# Reviewing a minibinder for 8-oxo-dGTP diphosphatase

The target is 8-oxo-dGTP diphosphatase from Bacteria candidate phyla.

Target sequence: MPKKPIEYDEKKSHYIAATAIIMKKGKYLIAKRASWEKSFPNLWTVPGGKLETKDYINTPKSTNSPQWYNIIERLLQREVSEEVGLKIKNIRYLCDLVFLRPDRIPVVTFSMYADWAGGRVVLEDSLTDYAWVTTKEAKKYELIDGIWEELEMLDKILSGKKVTKWQKK

Starting binder: DEFERLIKEFLEVFEEYKKENPDADASVTVGKDEEGRPTSLRLASKGKSSPLYKKLKEIKKKLKKQ

This is the structural model for those sequences.
Amino acid sequence: MPKKPIEYDEKKSHYIAATAIIMKKGKYLIAKRASWEKSFPNLWTVPGGKLETKDYINTPKSTNSPQWYNIIERLLQREVSEEVGLKIKNIRYLCDLVFLRPDRIPVVTFSMYADWAGGRVVLEDSLTDYAWVTTKEAKKYELIDGIWEELEMLDKILSGKKVTKWQKK
Amino acid sequence: DEFERLIKEFLEVFEEYKKENPDADASVTVGKDEEGRPTSLRLASKGKSSPLYKKLKEIKKKLKKQ
């Protein structure tokens, strides 16, 4: 007997992604996407990627139920290691968004921030450059829309201001 | 320094890869500190299945563990 197919409601289904603004010595890591990337070629971004079942399915459950806690942290630790070769710690929420892919698949993205915790930058093939920048310095780069405002938002939070929403500048 | 040794190995394999694949869309850049020691690696490549490319990916994996 074939196994029962998994039923999804497209109106309720989203891919899940996360990004990390990595902080080191007062600067943030940005990286340039390769010219051959289908999405955002030649634009600067922060590391991140999509949640995959391999991030949890073969690891111990967190409870007696099929539940895995702290999954965004695990996703980002993997993606940061794979994309930029770094270790991170103290991962915290900054903001979130929904992105529609060109194929119309919706992606919920958790924009997070974290401290650098080790490693030297070793870029994956799809990233062609990197820079450690302040928010002011980042203005000189062609960033994916919205990322510069995320950096500015983080600046304010780090200075002790109460900022709870991403705002366009 | 194991990172430096791996960078040297990577660069040697990359030169061979480029000789075998002269039209490959690939480039490599090594960041260095004030003393000339390597501190970062960027390989930009569309990626082509070959033994040399697979070797480059293996060395890069080791670099990320340093």
């Amino acid at each position: 007997m074939p196994k029962k197919p998994i039923e999804y409601d497209e109106k309720k289904s989203h891919y899940i992604a996360a990004t990390a603004i990595i902080m080191k010595k007062g600067k943030y890591l940005i990286a340039k996407r390769a010219s051959w990337e289908k999405s955002f070629p030649n634009l600067w971004t922060v590391p991140g990627g999509k949640l995959e079942t391999k991030d949890y399915i073969n690891t111990p459950k967190s409870t007696n139920s099929p539940q895995w806690y702290n999954i965004i942290e695990r996703l980002l630790q993997r993606e940061v290691s794979e994309e930029v070769g770094l270790k991170i710690k103290n991962i915290r929420y900054l903001c979130d968004l929904v992105f529609l892919r060109p194929d119309r698949i919706p992606v919920v993205t958790f924009s997070m921030y974290a401290d650098w915790a080790g490693g030297r930058v070793v870029l994956e093939d799809s990233l062609t450059d990197y820079a450690w920048v302040t928010t002011k310095e980042a203005k000189k780069y062609e960033l994916i829309d919205g990322i510069w405002e995320e950096l500015e938002m983080l600046d304010k939070i780090l200075s002790g201001k109460k900022v709870t929403k991403w705002q366009k500048k | 320094d194991e990172f430096e040794r791996l960078i040297k190995e990577f660069l040697e394999v990359f030169e061979e890869y480029k000789k075998e694949n002269p039209d490959a869309d690939a480039s490599v850049t090594v960041g260095k500190d004030e003393e000339g020691r390597p501190t970062s690696l960027r390989l930009a490549s569309k990626g082509k299945s070959s033994p040399l490319y697979k070797k480059l990916k293996e060395i890069k994996k080791k670099l990320k563990k340093q």

All structures and binding outcomes here are computed predictions, and none is measured in an experiment.

## The binder's second strand and target L123 and Y130

The first design carries R42->I, and its predicted interaction is far stronger than that of the starting binder. On the binder's second strand, R42 rests against target L123 and Y130 and forms a salt bridge with D129. Isoleucine gives up that bridge, keeps the packing and adds target T128. A compact, branched hydrophobic residue probably suits this patch better than a long charged one, and isoleucine also favors strands. This design becomes the baseline.

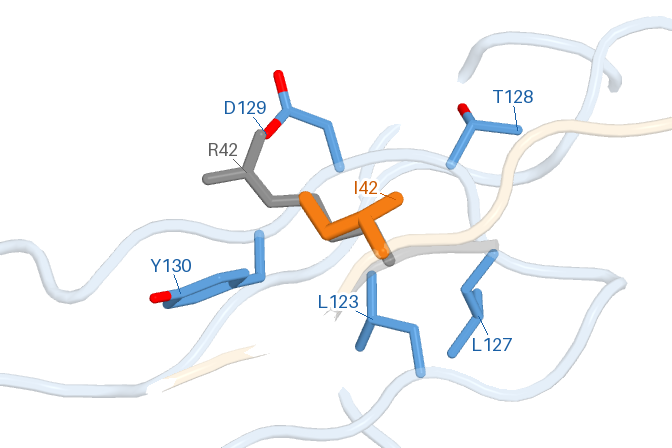
R42->I beside target L123, T128, D129 and Y130, with the old side chain in gray, the new one in orange and target residues in blue. Throughout, dashed lines are the polar contacts of just the one model drawn; the text follows the consensus of the predictions, so the two can differ.

The next design combines I42->K with K57->R and is predicted to bind less strongly than the baseline. Lysine restores the salt bridge to target D129 but loses T128, suggesting again that the charge pair is worth less than the packing. On the binder's second helix, residue 57 only grazes target D125 in either form. Neither mutation is kept.

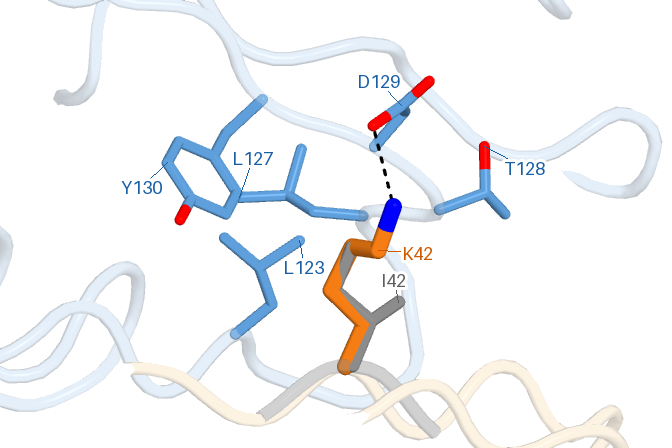
I42->K beside target L123, T128, D129 and Y130.

Placed in the baseline, P38->V, I42->R and L63->M seem highly unfavorable to predicted binding. Beforehand, binder loop residue P38 brushes target R120, I42 covers its patch, and L63 on the second helix leans on target V122. The variant cannot be placed reliably, so its contacts are unknown. Undoing the isoleucine is a likely contributor, and the baseline stands.

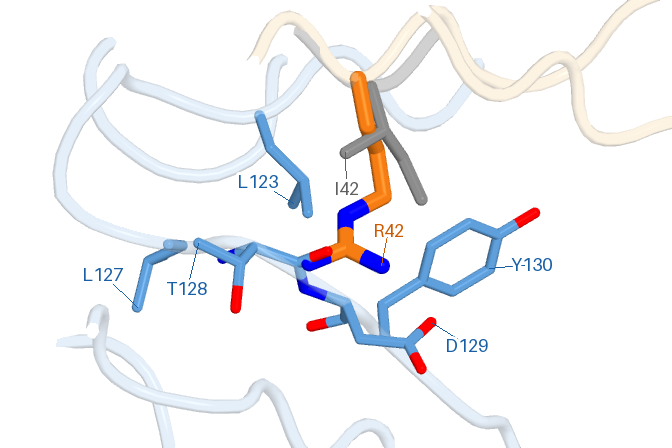
I42->R near target L123, D129 and Y130, with the variant laid onto the baseline's pose.

With S40->G and I42->R, predicted binding worsens sharply. Binder S40, in the loop before the second strand, sits against target V121 and Y130 and hydrogen bonds to the latter, whereas glycine hardly reaches either. R42 regains target D129 but loses the packing on L123 and T128. A new backbone hydrogen bond from binder P38 to target R120 apparently cannot offset these losses, and both mutations are dropped.

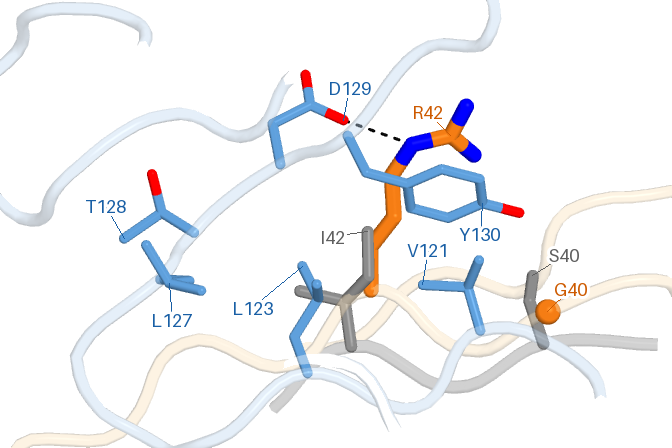
I42->R and S40->G beside target V121, L123, D129 and Y130.

The G31->P design loses predicted strength against the baseline. This binder loop position has no lasting target contact as glycine and only skims target Y130 as proline. The contacts do not explain the loss, and G31 stays.

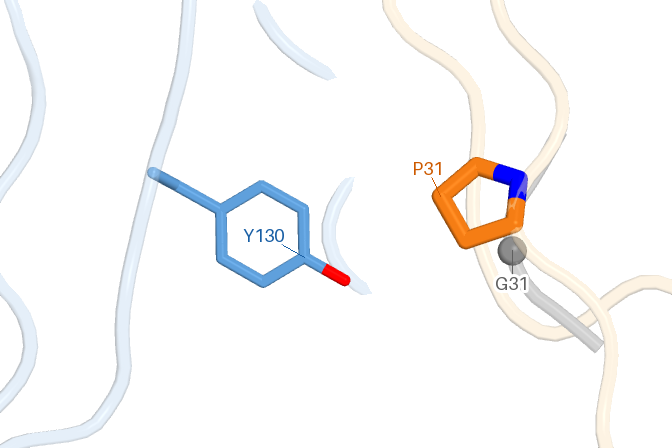
G31->P near target Y130.

## The strand pairing and the binder's second helix

A design with L43->I, S45->L and K64->R is predicted to bind far less strongly than the baseline. Binder strand residues L43 and S45 start with only faint contacts, to target D125 and W36 respectively. K64, late in the second helix, hydrogen bonds to the backbone of target E82 and lies against G85 and V122. The variant has no dependable pose, so the loss cannot be traced to any one mutation, and all are discarded.

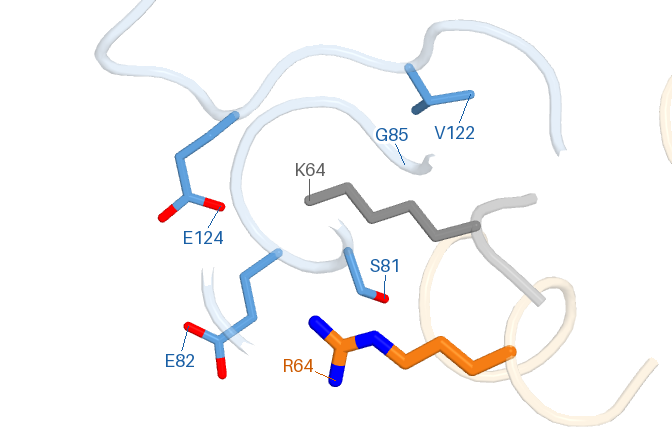
K64->R near target E82, G85 and V122, with the variant superimposed on the baseline's pose.

Together, S40->G and K60->L appear favorable to predicted binding. Glycine again gives up most of the contact with target V121 and Y130. Binder K60 had touched target V122, hydrogen bonded to the L123 backbone and paired with D125, while leucine settles against E124 instead. Elsewhere, binder L43 gains a backbone hydrogen bond with target L123, and binder K57 gains packing and a salt bridge with target E124, although binder L41 loses its packing on target V122. Removing the lysine may free the L123 backbone to pair more fully with the strand, but K60->L is not tested alone. Both mutations enter the baseline.

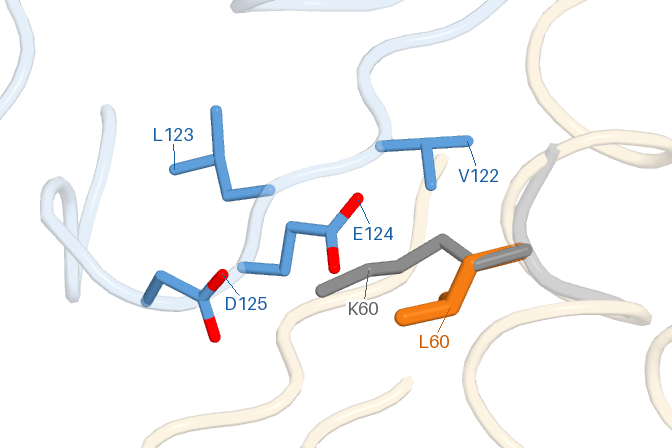
K60->L beside target V122, L123, E124 and D125.

Predicted binding worsens with T39->V. This binder loop residue stays at the fringe of target R120, V121 and Y130 whether it carries a hydroxyl or a methyl group. The contacts offer no reason for the drop, and the baseline is unchanged.

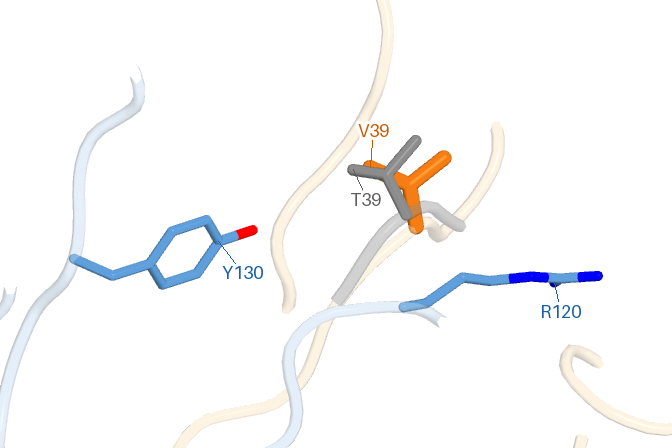
T39->V near target R120 and Y130.

The modelled interaction of the L43->Y design is much weaker than the baseline's. Binder L43 pairs with target L123 through its backbone, and the tyrosine variant yields no trustworthy placement. The ring may be hard to accommodate in this particular sequence, though no contacts are available to confirm that. The baseline keeps L43.

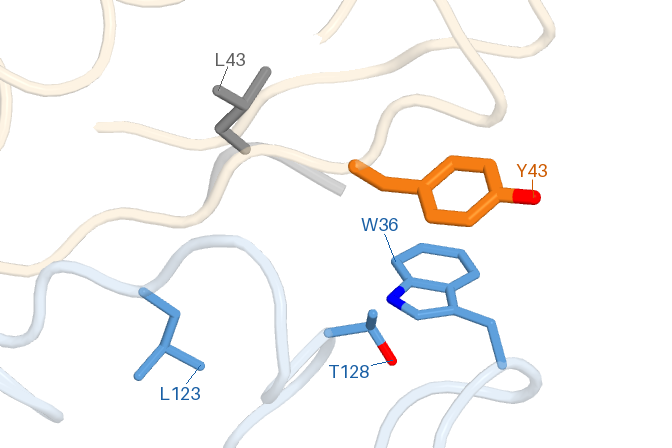
L43->Y near target W36, L123 and T128, with the variant laid onto the baseline's pose.

The L63->W design is predicted to bind the target far more weakly than the baseline. Binder L63 meets target V122 in a simple aliphatic contact. Tryptophan may be too bulky for that space, but its complex is too uncertain to show this. The mutation is set aside.

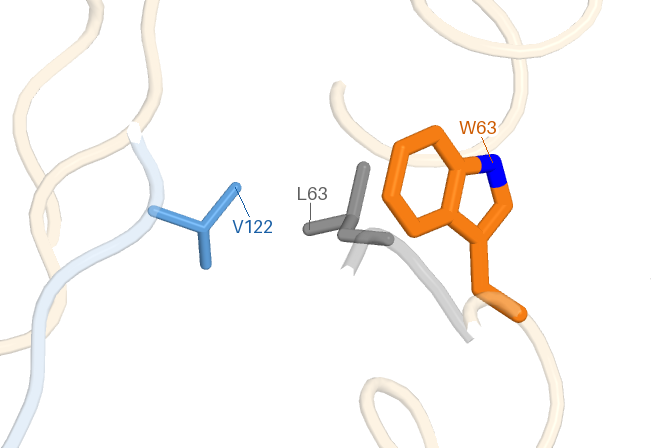
L63->W near target V122, with the variant overlaid on the baseline's pose.

Introduced together, G31->P, L43->Y and K65->E seem to benefit predicted binding. Binder P31 now presses on target Y130, which glycine only brushed. Y43 keeps the backbone pairing with target L123, extends it to D125 and lies against E124. Residue 65 on the second helix remains in marginal contact with target K87 despite its reversed charge. Binder L41 regains target V122, while binder K57 loses its packing on target E124.

Both G31->P and L43->Y were unfavorable alone, the former in an earlier baseline, so their effects appear to depend on the surrounding sequence. No single mutation can take the credit, and all three join the baseline.

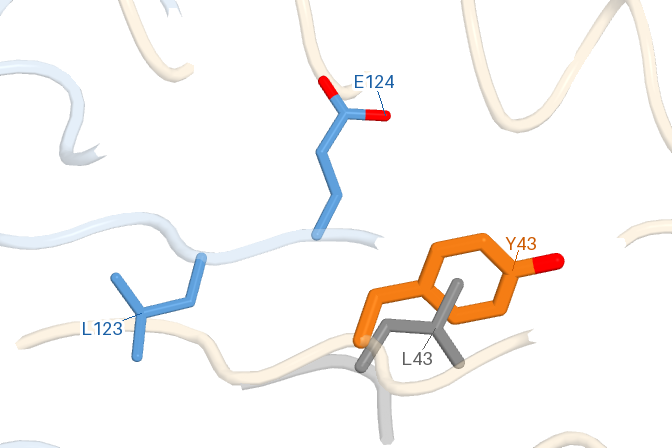
L43->Y beside target L123 and E124.

With L41->F and I42->F, computed binding falls steeply. Binder F41 keeps the leucine's contacts with target V121, V122 and L123, and F42 adds target D129 to those of the isoleucine. Binder A44 and L60 also pick up target W36 and V122, respectively. However, binder Y43 loses its backbone bonds to target L123 and D125 and its packing on E124. The added bulk plausibly pries that end of the strand away, and neither mutation is retained.

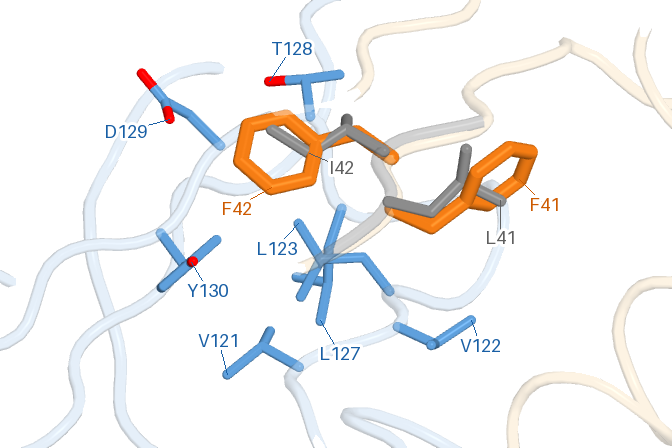
I42->F and L41->F beside target V121, V122, L123, D129 and Y130.

The design carrying Y43->L, L60->K and K61->R loses a great deal of predicted strength against the baseline. Binder K60 leaves target E124 for its former partners V122, L123 and D125, while L43 loses the backbone pairing and merely skirts the target. Binder K57 and K64 also lose salt bridges to target E124, and binder residue 61 makes no steady contact in either form. This fits the idea that K60 competes with the strand for the target backbone, without isolating it. The baseline stands.

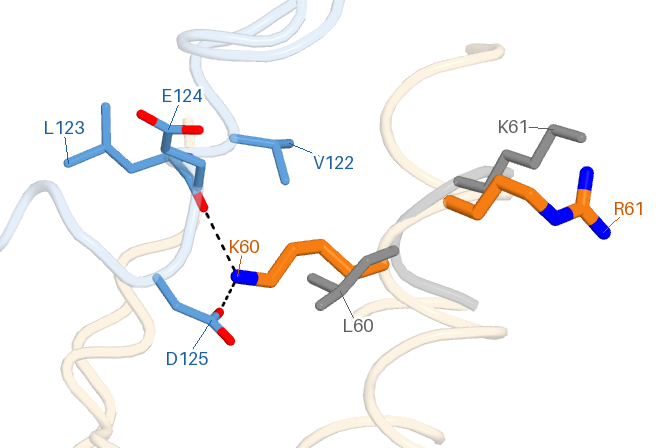
L60->K and K61->R with target V122, L123, E124 and D125.

## The flanks of the strand, near target V121 and D125

A design with T39->V and G40->A is predicted to bind more strongly than the baseline. Binder residue 39 remains peripheral, but the methyl group of A40 rests on target V121 and Y130, which glycine scarcely reached. Meanwhile, binder P31 and L41 lose their packing on target Y130 and V122, respectively. Alanine offers a plausible explanation, although it is not tested alone and valine may behave differently in this baseline. Both mutations are carried forward.

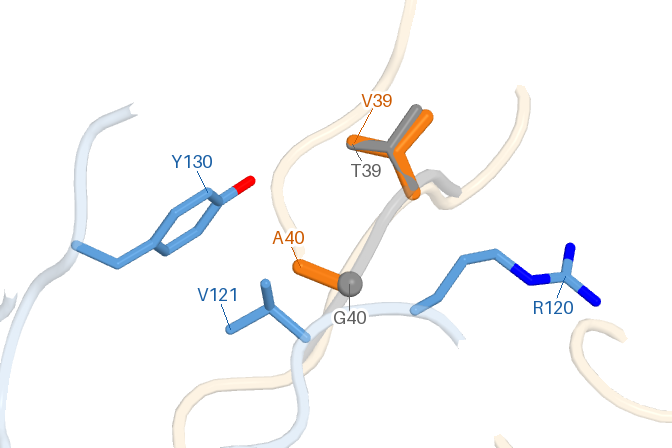
T39->V and G40->A beside target R120, V121 and Y130.

Adding F3->Y, P38->W and A40->M appears very unfavorable to predicted binding. In the baseline, F3 on the binder's first helix lies against target R120 and V122, P38 grazes R120, and A40 meets V121 and Y130. Every replacement is larger, so crowding is possible, but there is no reliable pose in which to check. None is adopted.

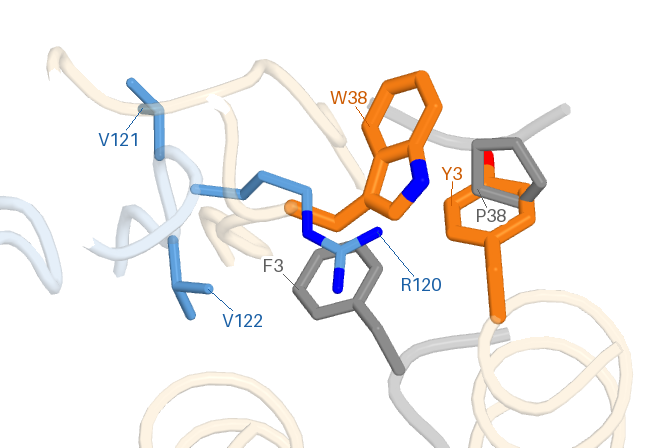
F3->Y and P38->W near target R120, V121 and V122, with the variant laid onto the baseline's pose.

Predicted binding with A44->L and L60->R worsens greatly. Binder strand residue 44 trades its packing on target T128 for a backbone hydrogen bond to D125, and residue 60 trades its packing on target E124 for salt bridges with E124 and D125. The binder shifts, bringing its E35 to target K25, its V39 onto target V121 and its R37 close to the like charge of target K24. Binder A40 loses its packing, and L41 loses its backbone bond to target V121. The new salt bridges seem poor compensation for the displaced strand, and both mutations are dropped.

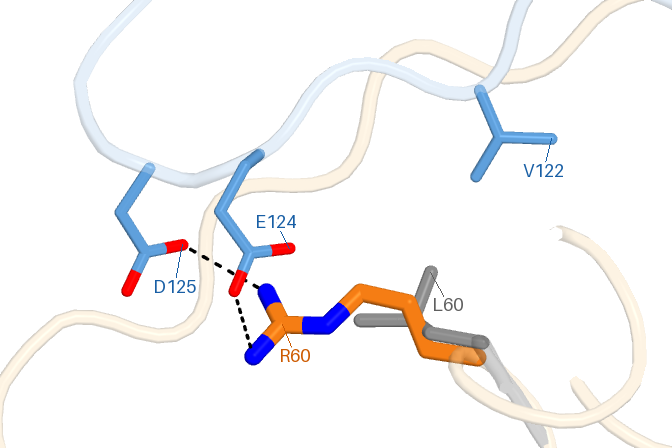
L60->R beside target V122, E124 and D125.

## The interface as a whole

The best design carries G31->P, T39->V, S40->A, R42->I, L43->Y, K60->L and K65->E, and it is predicted to bind far more strongly than the starting binder, with a confidently modelled interface.

Final binder: DEFERLIKEFLEVFEEYKKENPDADASVTVPKDEEGRPVALIYASKGKSSPLYKKLKEILKKLKEQ

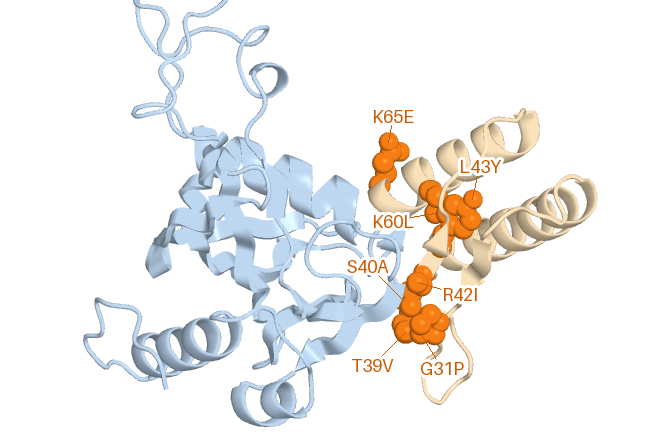
The final complex, with the target in pale blue, the binder in pale orange and the side chains that differ from the start as orange spheres.

The predictions favor a binder whose second strand pairs, through the backbone of residues 41 and 43, with target V121, L123 and D125. The clearest side-chain preference is a compact hydrophobic residue at binder position 42, with isoleucine covering target L123, T128 and Y130. Small residues flank it, A40 against target V121 and Y130 and A44 against T128. Binder Y43 and L60 both lie against target E124, though the tyrosine is favored only in the company of P31 and E65.

Around the strand, hydrophobic binder residues F3 and L63 cover target V122, and binder K46 rests on target W36. Complementary charges complete the interface, with binder D1 facing target R120, binder K57 facing E124 and D125, and binder K64 facing E124.

The predictions argue against long positive side chains at binder positions 42 and 60, tryptophan at 63, and phenylalanines at 41 and 42 together. Larger residues at 40 and 44 also deserve caution, although they are tested only in combination. Extra contacts are not expected to help when they cost the strand its backbone pairing.